Target, the bacterial CRISPR-associated protein Cas2: MAIYLITYDLSSEDKDYTSLYSAIENLGNAKRILKSVWLVKVKNLKANDISQSLRSVMDERDLLYVVKNDDLDRQGWMHSSNWQWLKDNTTQL

Starting minibinder: NNHSQNDENGFYTEDEQDYRRHMAALMNLIRIYMKKVQDADSEEEGRRLMAEFQAAVREEKAAYAARMRARQ

Predicted structure:
Amino acid sequence: MAIYLITYDLSSEDKDYTSLYSAIENLGNAKRILKSVWLVKVKNLKANDISQSLRSVMDERDLLYVVKNDDLDRQGWMHSSNWQWLKDNTTQL
Amino acid sequence: NNHSQNDENGFYTEDEQDYRRHMAALMNLIRIYMKKVQDADSEEEGRRLMAEFQAAVREEKAAYAARMRARQ
Repeated sequence: MAIYLITYDLSSEDKDYTSLYSAIENLGNAKRILKSVWLVKVKNLKANDISQSLRSVMDERDLLYVVKNDDLDRQGWMHSSNWQWLKDNTTQL
Repeated sequence: NNHSQNDENGFYTEDEQDYRRHMAALMNLIRIYMKKVQDADSEEEGRRLMAEFQAAVREEKAAYAARMRARQ
């Protein structure tokens, strides 16, 4: 199991991106932590697999970045439910 | 009330309906293959399933393009 950070920059304000959000949720246990940022806990998937899967339902002009994000050296200012998801889904220090 | 247009098309153009079907097909491929990859017993099996997924996506995109061409 590994955790990946997914972030995107979508080219259209008026487009329905429900397919993208559903695609992210189908990768594994997913949490949308910021407006354009998700964390996903996956099995047997690497960053390239995630990128290829999501890009299949994205426009060519939409931007995407995927990085493995398992490190416990993390900090920020987020809703508490996001910190709880991280606590529940990462290895203990 | 019952005079509203509630037919199978939902007031979408033929092109919009084809696009929606195309996106649904791609989403179904994602749903099926991401589960198969998660359930795979080895990294090799996962790699093979991902290659199969990509081939299926290419096939669907080609089929959609052919349908749009045939409509001209």

Nothing here rests on measurement; every structure and outcome is a prediction.

## Candidate 1: Y19H and M50H

The starting design is the first reference. Its Tyr19, in helix 1, has no steady target contact, while Met50, in helix 2, packs on the target's Asp49. In a word, the prediction for Y19H with M50H is "worse". No reliable pose emerges. Histidine may be a poor substitute for flexible, nonpolar methionine, though neither mutation is isolated.

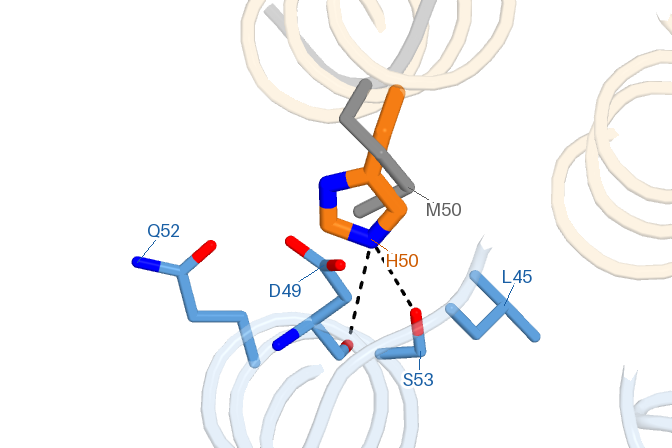
M50H near the target's Leu45, Asp49 and Ser53, with the old side chain gray, the new one orange and target residues blue. These views use one predicted model apiece and draw its polar contacts as dashes; the text follows the consensus of the predictions, so the two can differ.

## Candidate 2: I30V and R31D

In helix 1, Ile30 rests on the target's Ala23 and Val57, and Arg31 on its Asn26. Introduced together, I30V and R31D impair predicted binding, and the binder's placement becomes uncertain. Both side chains get shorter, so either may fall short of its partner.

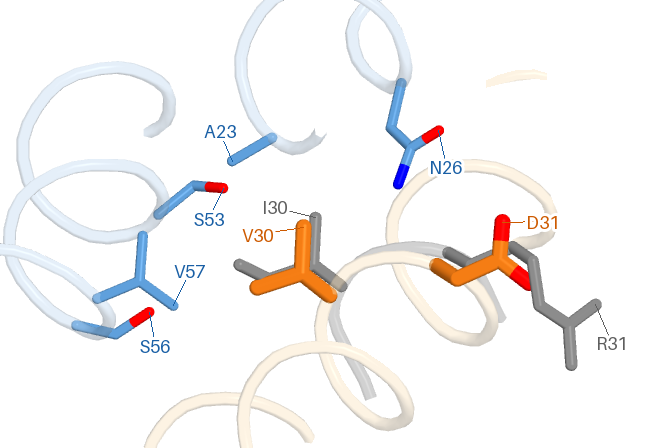
I30V and R31D beside the target's Ala23, Asn26 and Val57.

## Candidate 3: V37I and A40L

Val37, late in helix 1, packs on the target's Asn44 and Leu45. Both it and Ala40, in the following loop, make backbone hydrogen bonds with that asparagine. The double mutation hurts modelled binding.

Ile37 keeps valine's contacts, Leu40 adds a backbone bond with the target's Lys43, and the binder's Asp41 forms a salt bridge to that lysine. The binder's Ile30 loses the target's Val57. These mixed shifts do not clearly explain the decline.

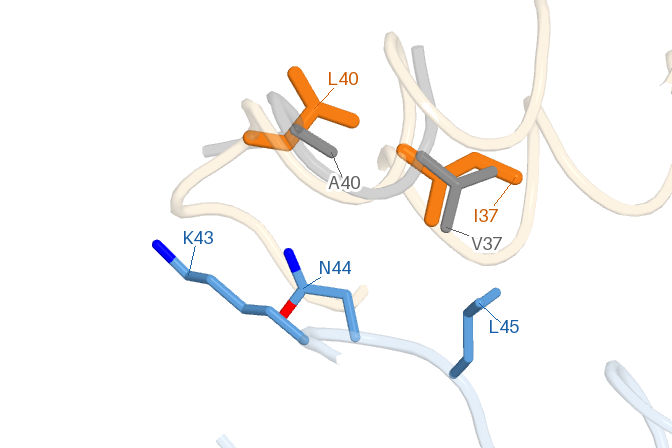
V37I and A40L beside the target's Lys43, Asn44 and Leu45.

## Candidate 4: Y19L and Q38L

Tyr19 has no lasting partner, whereas Gln38, late in helix 1, hydrogen-bonds to the backbone of the target's Asn26 and Leu27. This variant's predicted grip is far looser than before, with no dependable pose. Leucine's side chain cannot hydrogen-bond, making Q38L the likelier cause.

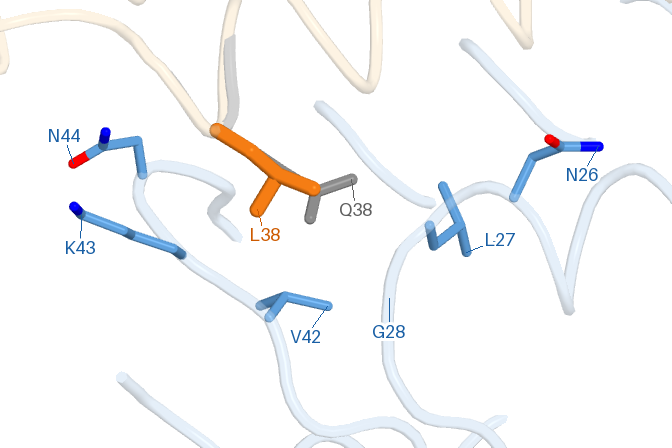
Q38L overlaid on the reference pose, near the target's Asn26, Leu27 and Gly28.

## Candidate 5: M50K

Met50 lies against the target's Asp49. For binding, M50K presumably makes the design far inferior to the reference. The model cannot place it confidently. Although lysine could in principle pair with aspartate, this position seems to need nonpolar packing instead.

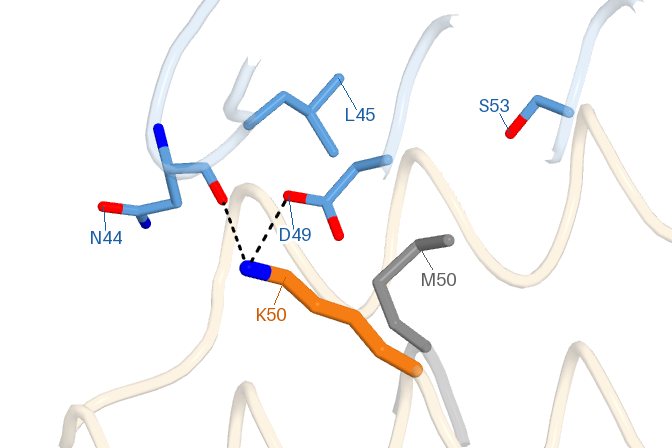
M50K near the target's Leu45, Asp49 and Ser53.

## Candidate 6: E43S and F53K

In helix 2, Glu43 forms a salt bridge with the target's Lys46, and Phe53 packs on its Ser53. If E43S and F53K go ahead, the reference is expected to remain much the better binder. No convincing complex appears. Losing the charge pair or swapping an aromatic ring for a charge could each be responsible.

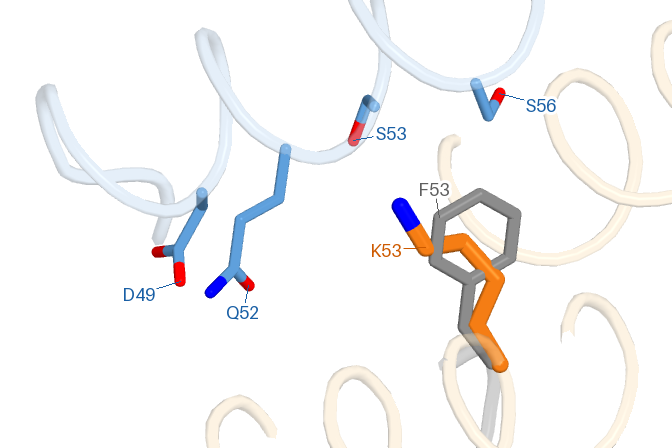
F53K overlaid on the reference pose, near the target's Gln52, Ser53 and Ser56.

## Candidate 7: M27T and M34R

Both methionines are in helix 1: Met27 covers the target's Ser19, Ser22 and Ala23, and Met34 its Leu27, Leu45 and Ser53. Summed up briefly, the predicted result is "much worse". The pose is unresolved. Arginine's charge between two target leucines is a plausible cause, though threonine may contribute.

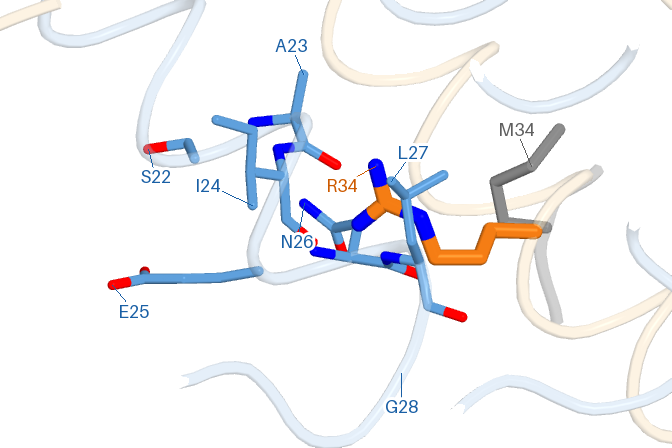
M34R overlaid on the reference pose, near the target's Ala23, Asn26 and Leu27.

## Candidate 8: F53L and Q54Y

Phe53 touches the target's Ser53, while neighbouring Gln54 packs on and hydrogen-bonds to its Gln52. In this binder, F53L and Q54Y impair computed binding and leave no trustworthy pose. Leucine may cover less surface than phenylalanine, or tyrosine's rigid ring may fit badly.

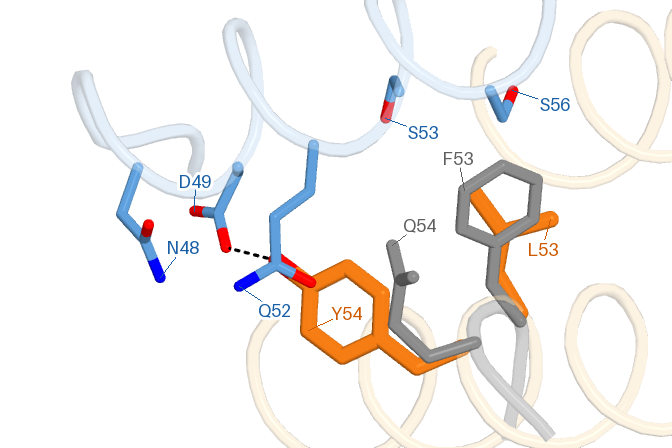
F53L and Q54Y near the target's Gln52, Ser53 and Ser56.

## Candidate 9: L26F and Q38R

Leu26, in helix 1, packs on the target's Val57, and Gln38 bonds to the backbone of its Asn26 and Leu27. The paired mutations hurt predicted binding badly, and the docking is uncertain. Arginine can still donate hydrogen bonds, so crowding by phenylalanine is the more natural guess.

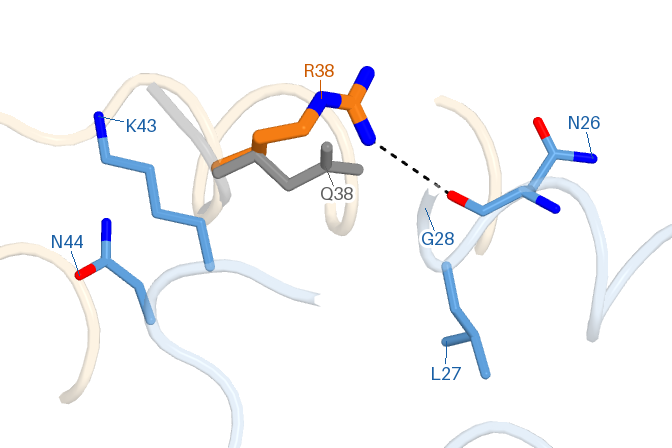
Q38R near the target's Asn26, Leu27 and Gly28.

## Candidate 10: V37E

Val37 sits against the target's Asn44 and Leu45. The V37E variant's modelled hold is far weaker than before, without a credible pose. Glutamate probably pays a high price for shedding water beside leucine, where valine supplies a nonpolar surface.

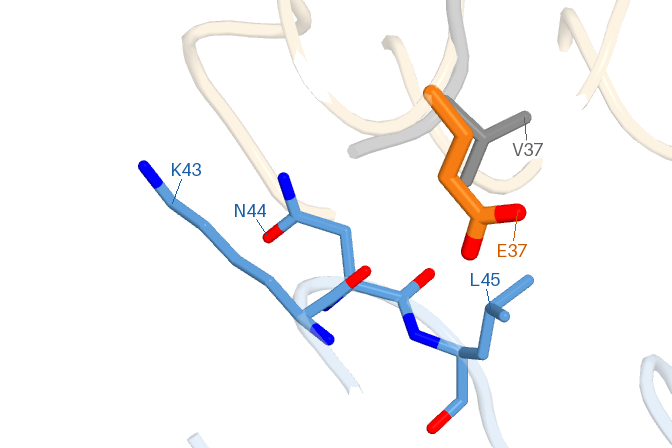
V37E overlaid on the reference pose, beside the target's Lys43, Asn44 and Leu45.

## Candidate 11: Y19K and R31Q

Tyr19 makes no consistent contact, and Arg31 leans on the target's Asn26. Y19K with R31Q presumably binds about on par with the reference, which stays in place.

Lys19 also lacks a steady partner, Gln31 keeps the asparagine contact, and the binder's Met23 picks up the target's Ser19. Position 31 apparently can pack without a positive charge.

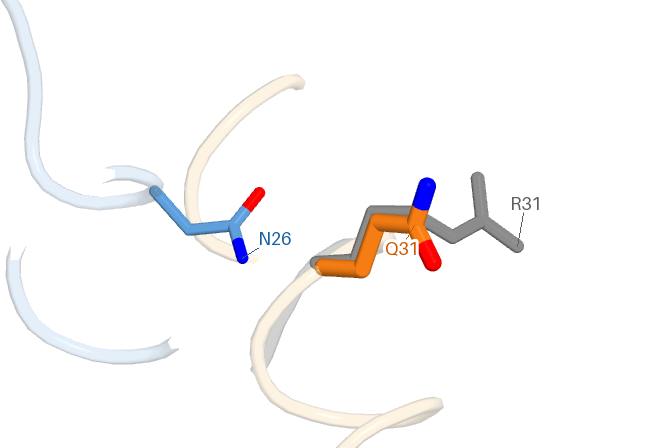
R31Q beside the target's Asn26.

## Candidate 12: V37I and Q38R

Val37 meets the target's Asn44 and Leu45, and Gln38 the backbone of its Asn26 and Leu27. With V37I and Q38R, the reference is predicted to be outperformed, and both mutations carry forward.

Ile37 preserves valine's contacts, Arg38 bonds only to the backbone of the target's Asn26, and the binder's Met34 gains packing on that residue. Isoleucine's extra carbon may fill the site better, but neither mutation is tested alone. Their success here casts suspicion on their earlier partners, A40L and L26F.

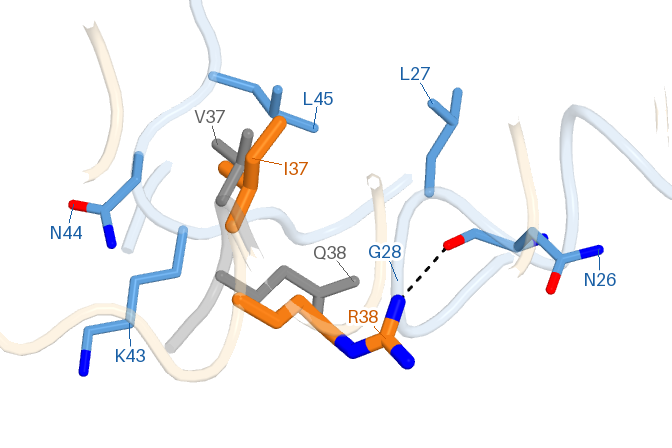
V37I and Q38R beside the target's Asn26, Leu27, Asn44 and Leu45.

## Candidate 13: A40T and Q54M

In the new reference, Ala40 only grazes the target's Lys43 and Asn44, and Gln54 hydrogen-bonds to its Gln52. In a word, the prediction is "better", and both mutations are kept.

Thr40 makes backbone hydrogen bonds with the target's Lys43 and Asn44, and Met54 packs on its Gln52, so that hydrogen bond seems dispensable. The binder's Asp41 pairs with the target's Lys43, and its Leu26 regains the target's Val57. Leu40 made similar loop contacts in a poorer candidate, so those alone may not explain the gain.

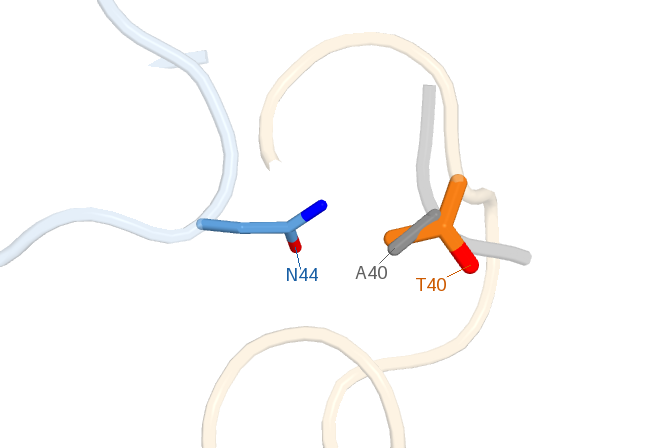
A40T beside the target's Asn44.

## Candidate 14: N6Y and G46A

Asn6, in the N-terminal loop, has no steady contact, and Gly46, in helix 2, only brushes the target's Asn44. Introducing N6Y and G46A improves predicted binding, giving the next reference.

Tyr6 finds no regular partner, while Ala46 packs on the target's Asn44. Alanine adds a methyl group and favors helices more than glycine does, making G46A the likelier, though unproven, contributor.

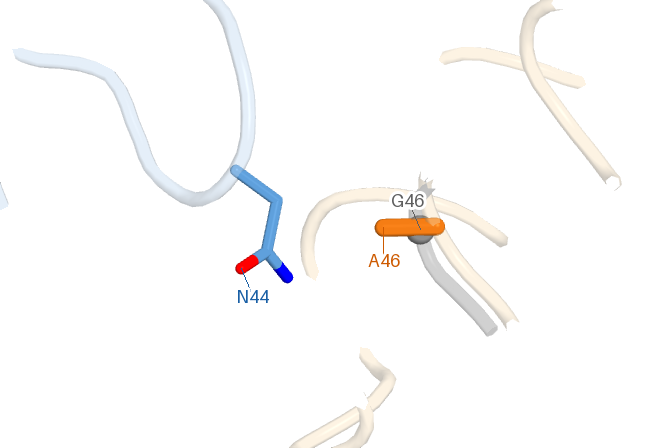
G46A beside the target's Asn44.

## Candidate 15: N1H and I37S

The binder's terminal Asn1 scarcely reaches the target's Asp59. Ile37 packs on the target's Asn44 and Leu45, with a backbone bond to the former. These mutations severely hurt modelled binding, and no clear pose remains. Small, polar serine probably gives up needed nonpolar packing, echoing V37E.

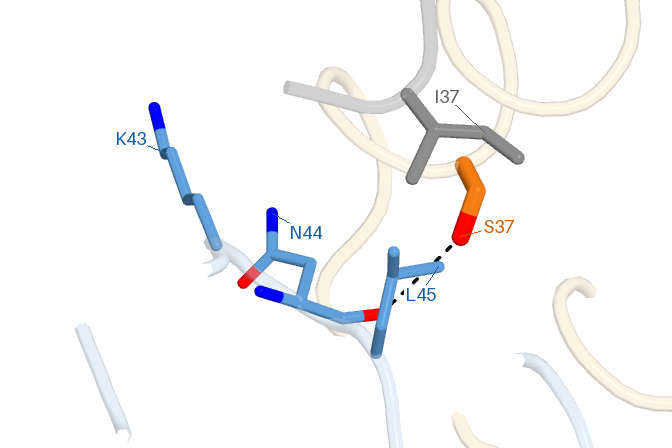
I37S near the target's Lys43, Asn44 and Leu45.

## Candidate 16: M27V

Met27 spans the target's Ser19, Ser22 and Ala23. The M27V variant's predicted grip is tighter than before, and it becomes the reference.

Val27 touches only the target's Ser19. The binder's Arg20 gains a salt bridge with the target's Asp16, and its Met23 and Arg31 pack on the target's Ser19 and Asn26 respectively, while its Ile30 loses the target's Val57. A smaller side chain may let helix 1 settle more favorably. This also points toward M34R in candidate 7, although threonine is more polar than valine.

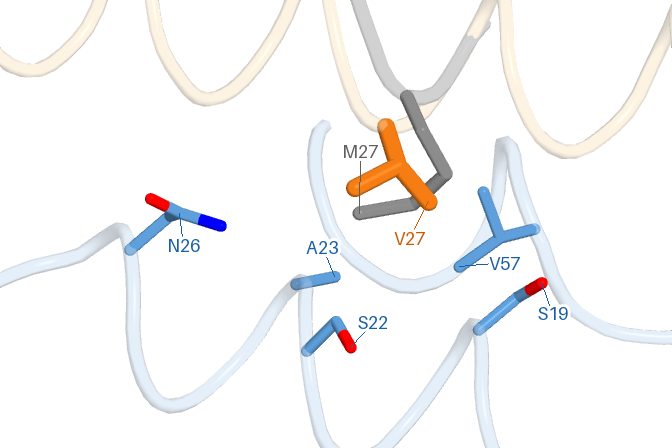
M27V near the target's Ser19, Ser22 and Ala23.

## What Cas2 favors in a binder

Candidate 16 is the best overall, with a confidently modelled interface and predicted binding far better than the start. It carries N6Y, M27V, V37I, Q38R, A40T, G46A and Q54M.

Final sequence: NNHSQYDENGFYTEDEQDYRRHMAALVNLIRIYMKKIRDTDSEEEARRLMAEFMAAVREEKAAYAARMRARQ

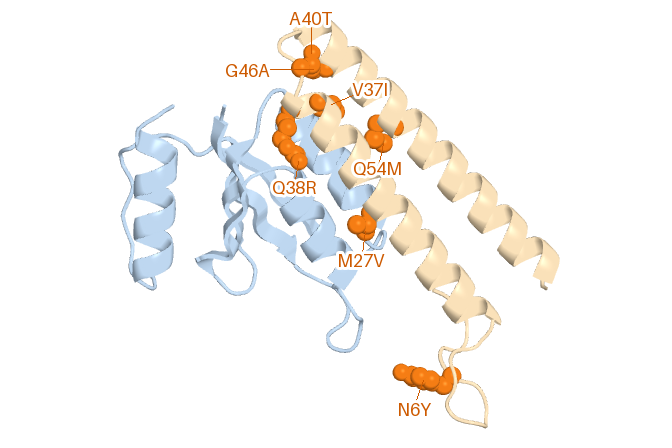
The final complex, with the target pale blue, the binder pale orange and mutated side chains as orange spheres.

The predictions favor a nonpolar face on helix 1. Binder residues Met23, Leu26, Val27 and Ile30 cover the target's Ser19, Ala23 and Val57, while Met34 and Ile37 cover its Leu27, Asn44 and Leu45. On helix 2, they favor Ala46, Met50, Phe53 and Met54, against the target's Asn44, Asp49, Ser53 and Gln52 respectively.

Polar contacts complete the modelled interface. The binder's Arg38, Arg47 and Lys61 donate hydrogen bonds to the target's backbone, and Thr40 makes a backbone bond with the target's Asn44. The binder's Arg20, Asp41 and Arg47 pair with the target's Asp16, Lys43 and Asp49.

The clearest mutations to avoid are lysine at binder position 50 and glutamate at 37, each strongly disfavored on its own. Paired mutations also caution against serine at 37, charge at 34 or 53, aspartate at 31, phenylalanine at 26, and leucine at 38 or 40.